Editing a minibinder against an archaeal winged helix domain

The target is an ArnR1-like winged helix-turn-helix domain-containing protein from Archaea.

Target sequence: MVRKDYRSHVGVILRILEVIASQNSTGVTKIIRDANLAYNRAKTYLNRLEQRGYIERIEQGRSKPYRLTEKGREFLKVLRWAEGFFDSLGFPL

Starting binder: DDDDDDDDEDDDGPLKFLKKAFKFMKKQKKPLKKNPSPKGLRAIKNAFQDLIFYALDGELNDPDEDDVEEGFEDKLKRFKKVIKKIAKKSN

Structure prediction before any mutation:
Amino acid sequence: MVRKDYRSHVGVILRILEVIASQNSTGVTKIIRDANLAYNRAKTYLNRLEQRGYIERIEQGRSKPYRLTEKGREFLKVLRWAEGFFDSLGFPL
Amino acid sequence: DDDDDDDDEDDDGPLKFLKKAFKFMKKQKKPLKKNPSPKGLRAIKNAFQDLIFYALDGELNDPDEDDVEEGFEDKLKRFKKVIKKIAKKSN
């Protein structure tokens, strides 16, 4: 039996931020695709992250990609530290 | 060298508490690694996720910054208590 979509809230958030960080700015379609998320789940997390100031939209022609803010980079760093810690204990996020 | 360096640890409320939680968790790494407990690690993970979730949504009744900070302090205290309970083996 193959498990799918078993990621925790933290794992999903971490992946979203990683996708955004990998390319200075990233559109919603690429985020959904690369993070393997349903559109509604991705939208919910993106709205929360934007509301808290961890990501921001950039007006760039017709597209409105997301970019990490300075706070967002720090949030990502904390999440990656936690991921490494739990991995070292054999209990991945 | 900048006076407005974002390296200030008291800035950015939610991240402040998450960093404190992680620092405390790191201090407990040795006892946690020596005798890992799946149930214990799940409890620690759940408590840490509560802090992260709170950093995103703020589960407090009041969006006032002081009330949010008090909520974080409570969750951080609970997190530390959970880790200490799981890590205490040689008391």

All structures and binding changes here are computed predictions, not experimental observations.

The first round makes K29R and L32K in the binder's first helix, where K29 rests on target F85 and L32 on target L89. Does the variant outperform its parent, the best design so far, in predicted binding? No, it underperforms. R29 still meets F85, but binder residues 32 and 33 both leave L89. A charge probably suits that greasy spot poorly, though the edits are not separated.

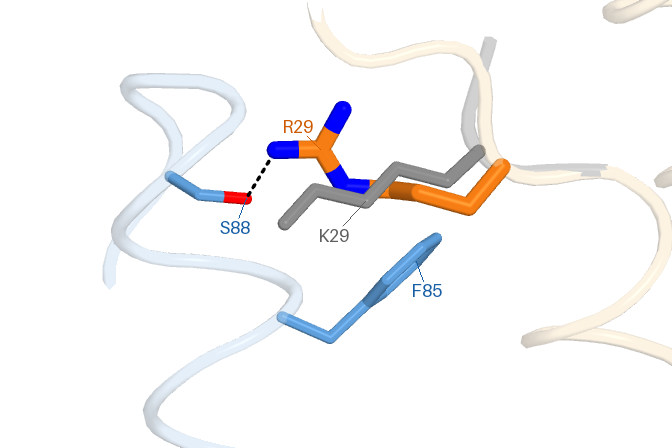
K29R near target F85 and S88, with the old side chain gray, the new one orange and target residues blue. The close-ups each come from a single predicted structure, whose polar contacts are dashed; the text counts only contacts that most of the models share.

P38R and A55E fall in the second helix. P38 grazes target F91, and A55 makes a backbone hydrogen bond to target R52. Is a tighter hold expected? Seemingly yes, and both edits are carried forward. R38 only grazes F91 too, while E55 adds a salt bridge to R52 and a hydrogen bond to target Y54. These polar partners plausibly explain the gain.

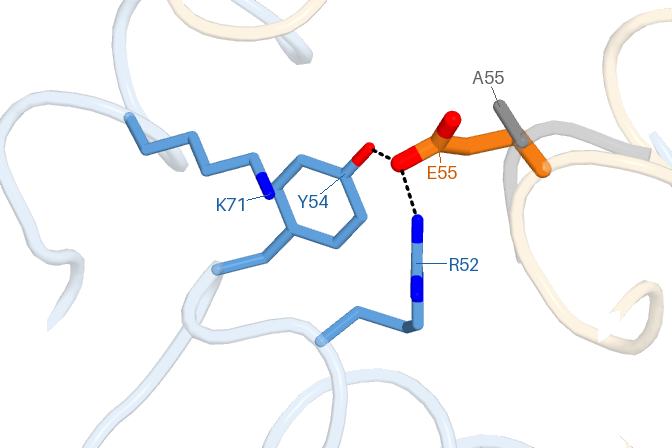
A55E with target R52, Y54 and K71.

Next come M25I and D57E. M25 spans target W81, A82, F85 and F86, while D57 pairs with target R48. Is this variant predicted to bind more strongly? No, it appears to bind more weakly. I25 reaches only F85, perhaps because it is shorter and branched, and E57 loses the salt bridge. Either loss could matter.

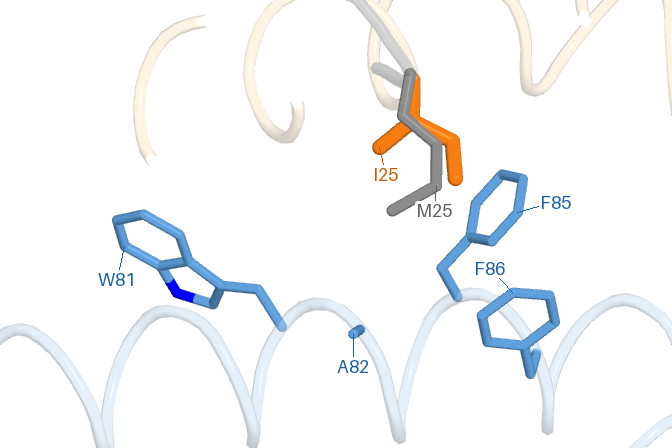
M25I with target W81, A82, F85 and F86.

Q49A replaces a glutamine that touches target H9 and V10 and hydrogen-bonds to the H9 backbone. Does it beat the parent in modelled binding? No, they perform alike, and the parent stays. Alanine merely brushes V10, so the glutamine's contacts seem dispensable.

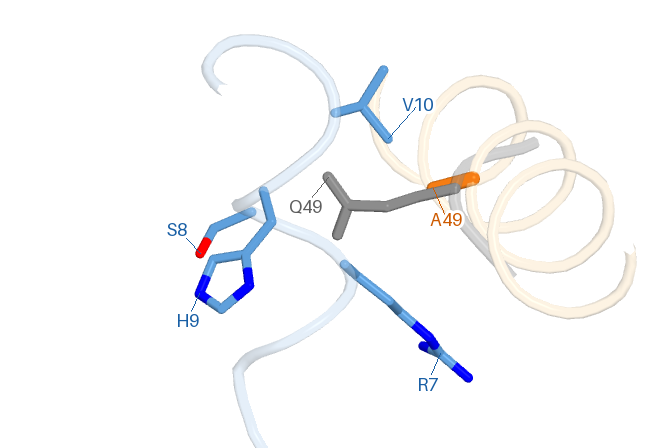
Q49A beside target R7, S8, H9 and V10.

E55F swaps the glutamate bonded to target R52 and Y54 for an aromatic ring. Does the modelled grip tighten? Seemingly not; it loosens. F55 lies against target Y54 and F75, but that apparently cannot repay the lost salt bridge and hydrogen bonds.

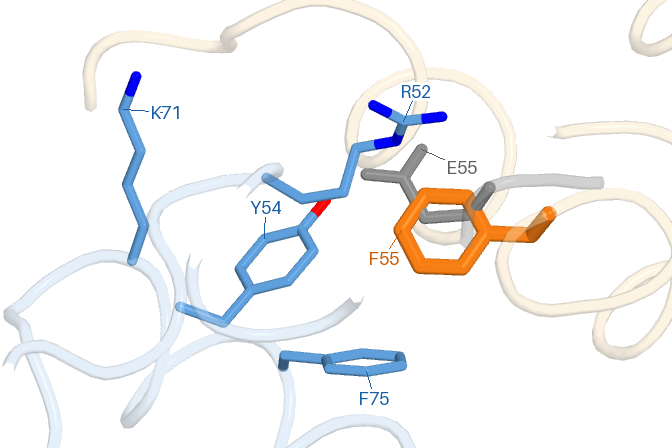
E55F with target R52, Y54, K71 and F75.

M25F and R38Y change the methionine on the target's W81 to F86 patch and the arginine skimming target F91. Is stronger binding predicted? No, it appears far weaker. Y38 settles on F91, and F25 keeps the aromatic partners but loses A82. A rigid ring may fit poorly there, though either edit could be responsible.

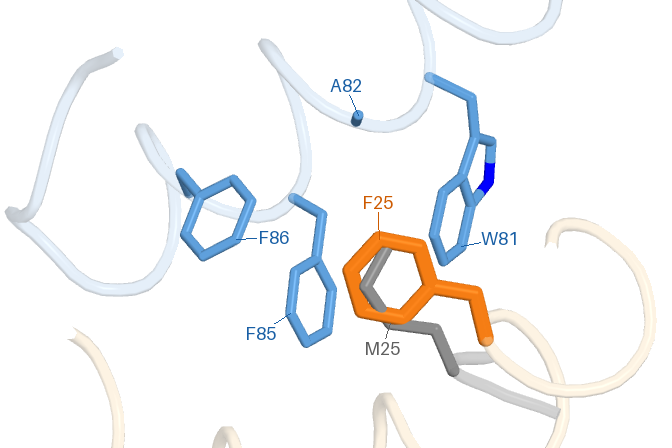
M25F with target W81, A82, F85 and F86.

P14E, K33L and F53T alter residues touching target K71, L89 and H9, respectively. Does the trio outperform the parent in predicted binding? No, they are about level, so the parent stands. E14 gains a salt bridge to K71, L33 keeps L89, and T53 nearly leaves H9. The effects may be small or may cancel.

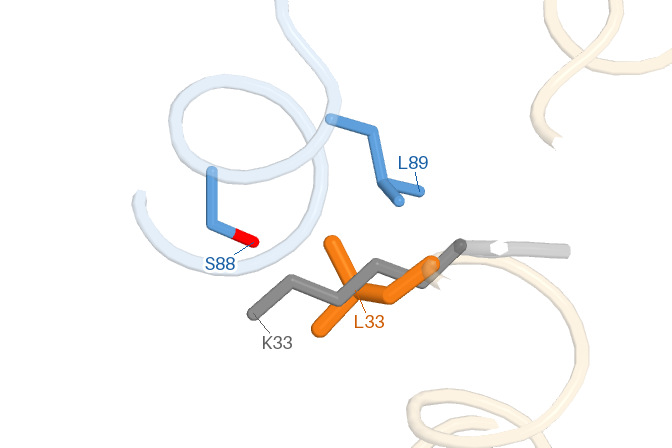
K33L beside target S88 and L89.

E59I replaces a loop glutamate paired with target R52. Is the variant expected to hold on more tightly? Seemingly not; its grip stays similar, and the parent remains. I59 leans on R52 without a salt bridge, suggesting that this charge pair matters less than the one from binder E55.

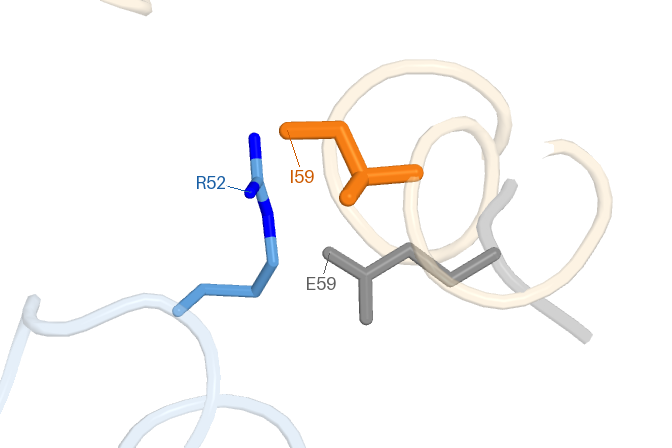
E59I beside target R52.

R42L changes an arginine lying against target F91. Is it predicted to bind more strongly? No, it appears comparable and is not kept. Leucine meets the same ring, probably serving as well as arginine's hydrocarbon stem.

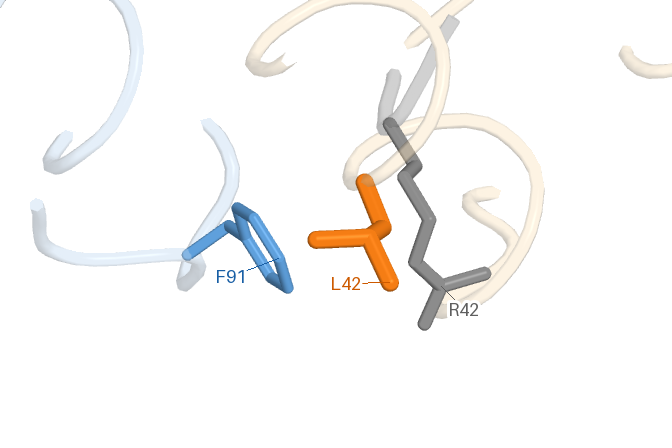
R42L beside target F91.

M25L, L41Y and F48Y arrive together. M25 covers the target's W81 to F86 patch, L41 touches target L89 and F91, and F48 touches target A82. Does the variant outdo the parent in computed binding? No, they perform alike, and the parent continues. Both tyrosines keep the old partners, while L25 retains F85 and F86. These largely hydrophobic substitutions seem tolerated as a set.

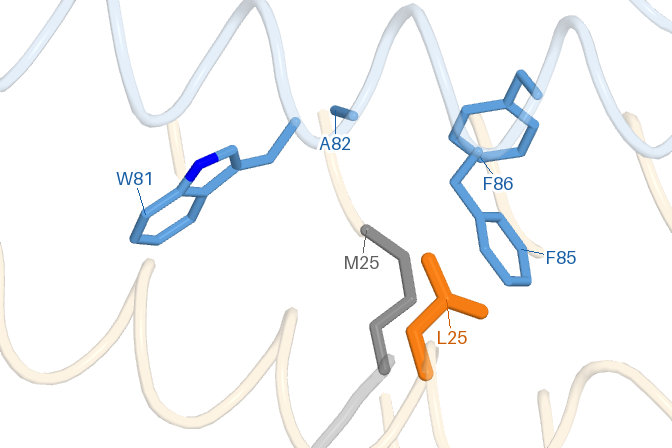
M25L with target W81, A82, F85 and F86.

F48R and E59K change the ring on target A82 and the glutamate paired with target R52. Is a firmer hold predicted? Seemingly not; the grip loosens greatly, and the binder can no longer be placed reliably. R48 would put charge into a hydrophobic area, and K59 might repel the target's arginine, but both explanations are conjecture.

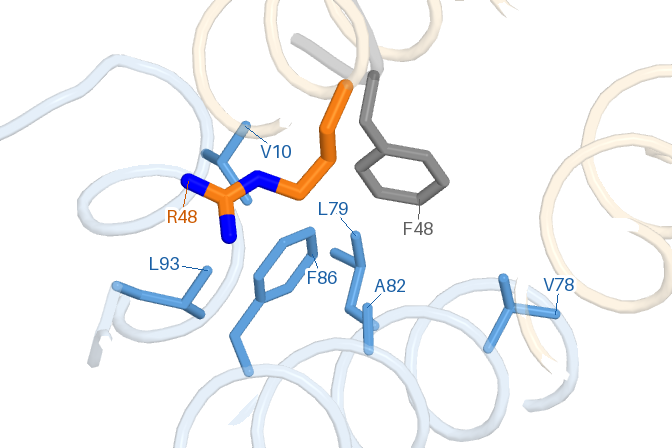
F48R amid target V10, V78, L79, A82, F86 and L93.

K45R, N46D and F53S lie along the second helix. K45 touches target F86, F91 and L93, N46 has no lasting partner, and F53 touches target H9. Is the variant predicted to bind more strongly? Yes, it appears to, and it becomes the parent. R45 adds target S8, binder Q49 gains a hydrogen bond to the target's V10 backbone, and D46 and S53 stay clear. Arginine's reach may help, but no edit is isolated.

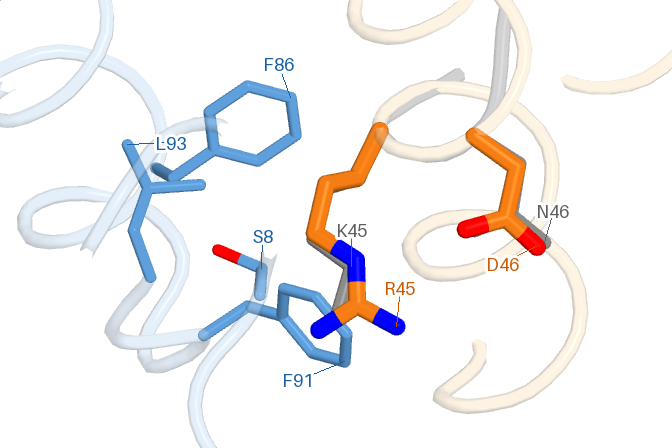
K45R and N46D with target S8, F86, F91 and L93.

Now I52A joins E55F and E59I. I52 touches target V10 and L79, E55 bonds to target R52 and Y54, and E59 is now unengaged. Does this surpass the parent in predicted binding? No, it falls far short. The binder shifts, A52 keeps only V10, F55 loses the polar bonds, and I59 meets target R48 and Y54. Shrinking the isoleucine may compound the cost of E55F.

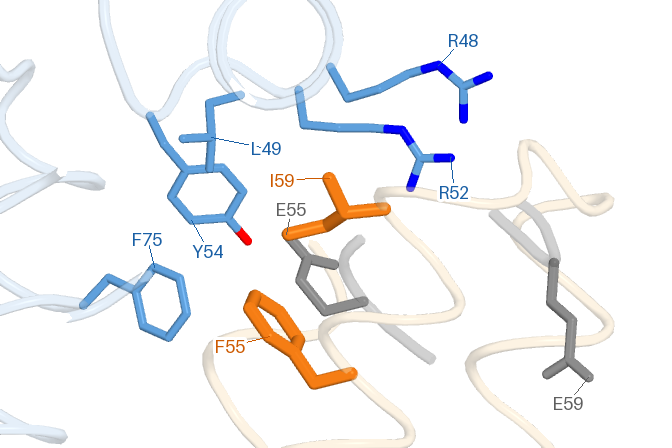
E55F and E59I with target R48, L49, R52, Y54 and F75.

D50Q changes a residue with no regular target partner, while E55F again replaces the glutamate on target R52 and Y54. Does the modelled hold tighten? Seemingly not; it loosens. Q50 stays unengaged, and F55 keeps the backbone bond to R52 but loses the side-chain bonds, the likelier cause.

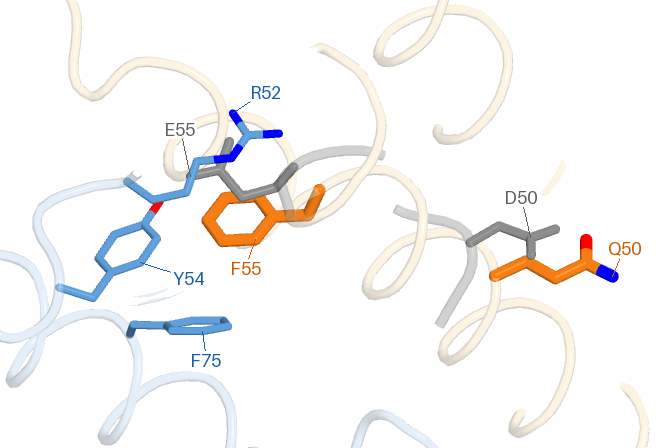
E55F and D50Q with target R52, Y54 and F75.

G13V changes a glycine at the start of the first helix that makes no lasting contact with the target. Is stronger binding predicted? Yes, it appears stronger, and the edit is carried forward. Valine stays off the target too, although binder D12 gains a salt bridge to target K71. The effect seems indirect, perhaps through a less flexible backbone.

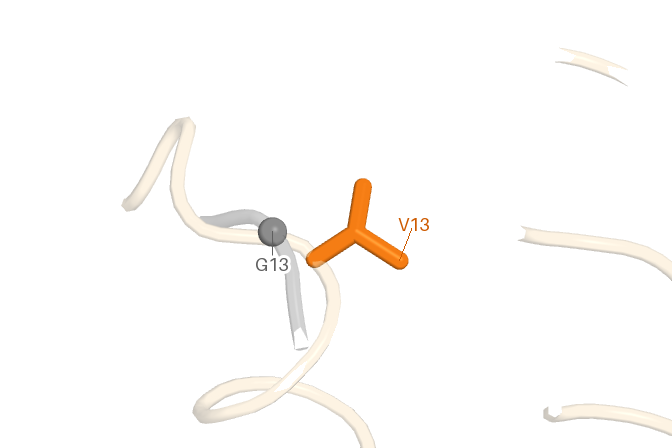
G13V, with no target residue near enough to draw.

E55F is tried alone on this parent, where E55 still bonds to target R52 and Y54. Does it outperform in computed binding? No, it underperforms badly. F55 touches both residues and target F75, and binder D12 takes over the polar bonds, apparently without making up for the glutamate.

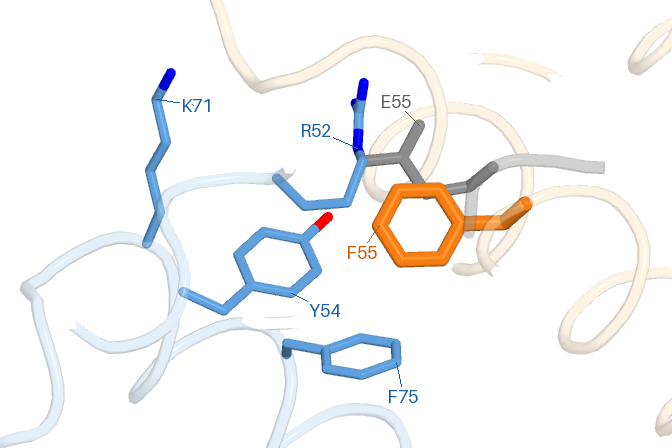
E55F with target R52, Y54, K71 and F75.

K33L and D57E come with V82T, in the binder's third helix. K33 touches target L89, D57 grazes target R48, and V82 is off the interface. Is a tighter grip expected? Seemingly not; it slackens. L33 keeps L89, E57 loses R48, and T82 remains apart. These small contact changes do not clearly explain the drop.

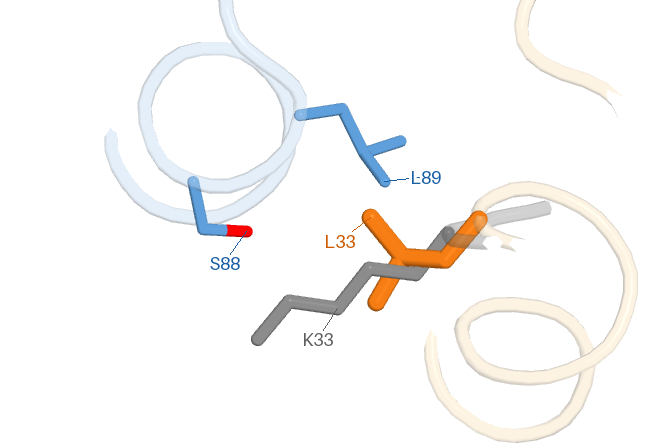
K33L beside target S88 and L89.

L15F changes a first-helix leucine resting on target E74 and F75. Is the variant predicted to bind more strongly? No, it appears much weaker. F15 adds target Y54 and K71, yet binder K19 leaves target V78 and binder F22 leaves target A82. The larger ring may nudge the helix out of place.

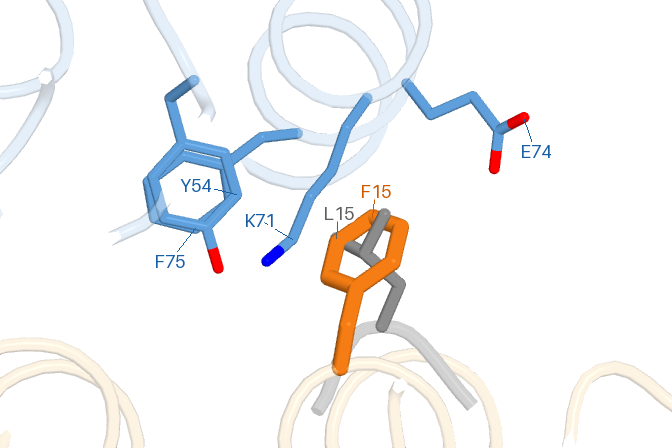
L15F with target Y54, K71, E74 and F75.

K29E reverses the charge of a lysine that touches target F85 and hydrogen-bonds to target S88. Does it beat the parent in predicted binding? No, they perform alike, and the parent is retained. E29 keeps F85 but loses the bond, so neither that bond nor the positive charge seems essential.

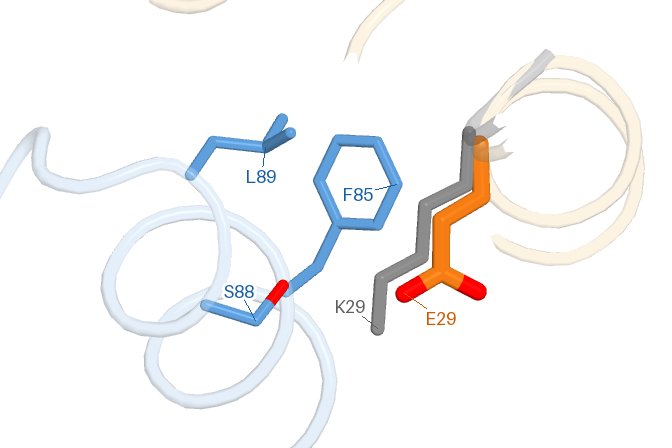
K29E with target F85, S88 and L89.

The best design overall carries G13V, P38R, K45R, N46D, F53S and A55E. It is predicted to bind far better than the start, with a confidently modelled interface.

Final binder: DDDDDDDDEDDDVPLKFLKKAFKFMKKQKKPLKKNPSRKGLRAIRDAFQDLISYELDGELNDPDEDDVEEGFEDKLKRFKKVIKKIAKKSN

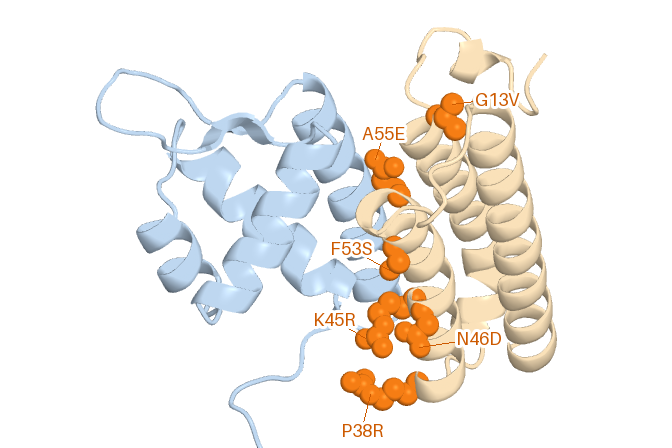
The final complex, with the target pale blue, the binder pale orange and side chains that differ from the start as orange spheres.

The predictions favor two helices covering the target's hydrophobic face, from V10 and F75 through A82, F85 and F86 to L89 and F91. On the binder, that means leucine at 15, methionine or perhaps leucine at 25, an aromatic ring at 48, and hydrophobic side chains at 18, 22, 32, 41, 44, 52 and 56. The clearest polar preference is glutamate at 55, facing target R52 and Y54. Valine at 13 helps, and arginine at 45 belongs to a favored combination. Positions 29, 42, 49 and 59 each tolerate a substitution.

The predictions argue against phenylalanine at binder positions 15 and 55, even where it touches more of the target. Less certainly, since these edits come in groups, they disfavor positive charge at 32 or 48, isoleucine or phenylalanine at 25, alanine at 52 and glutamate at 57.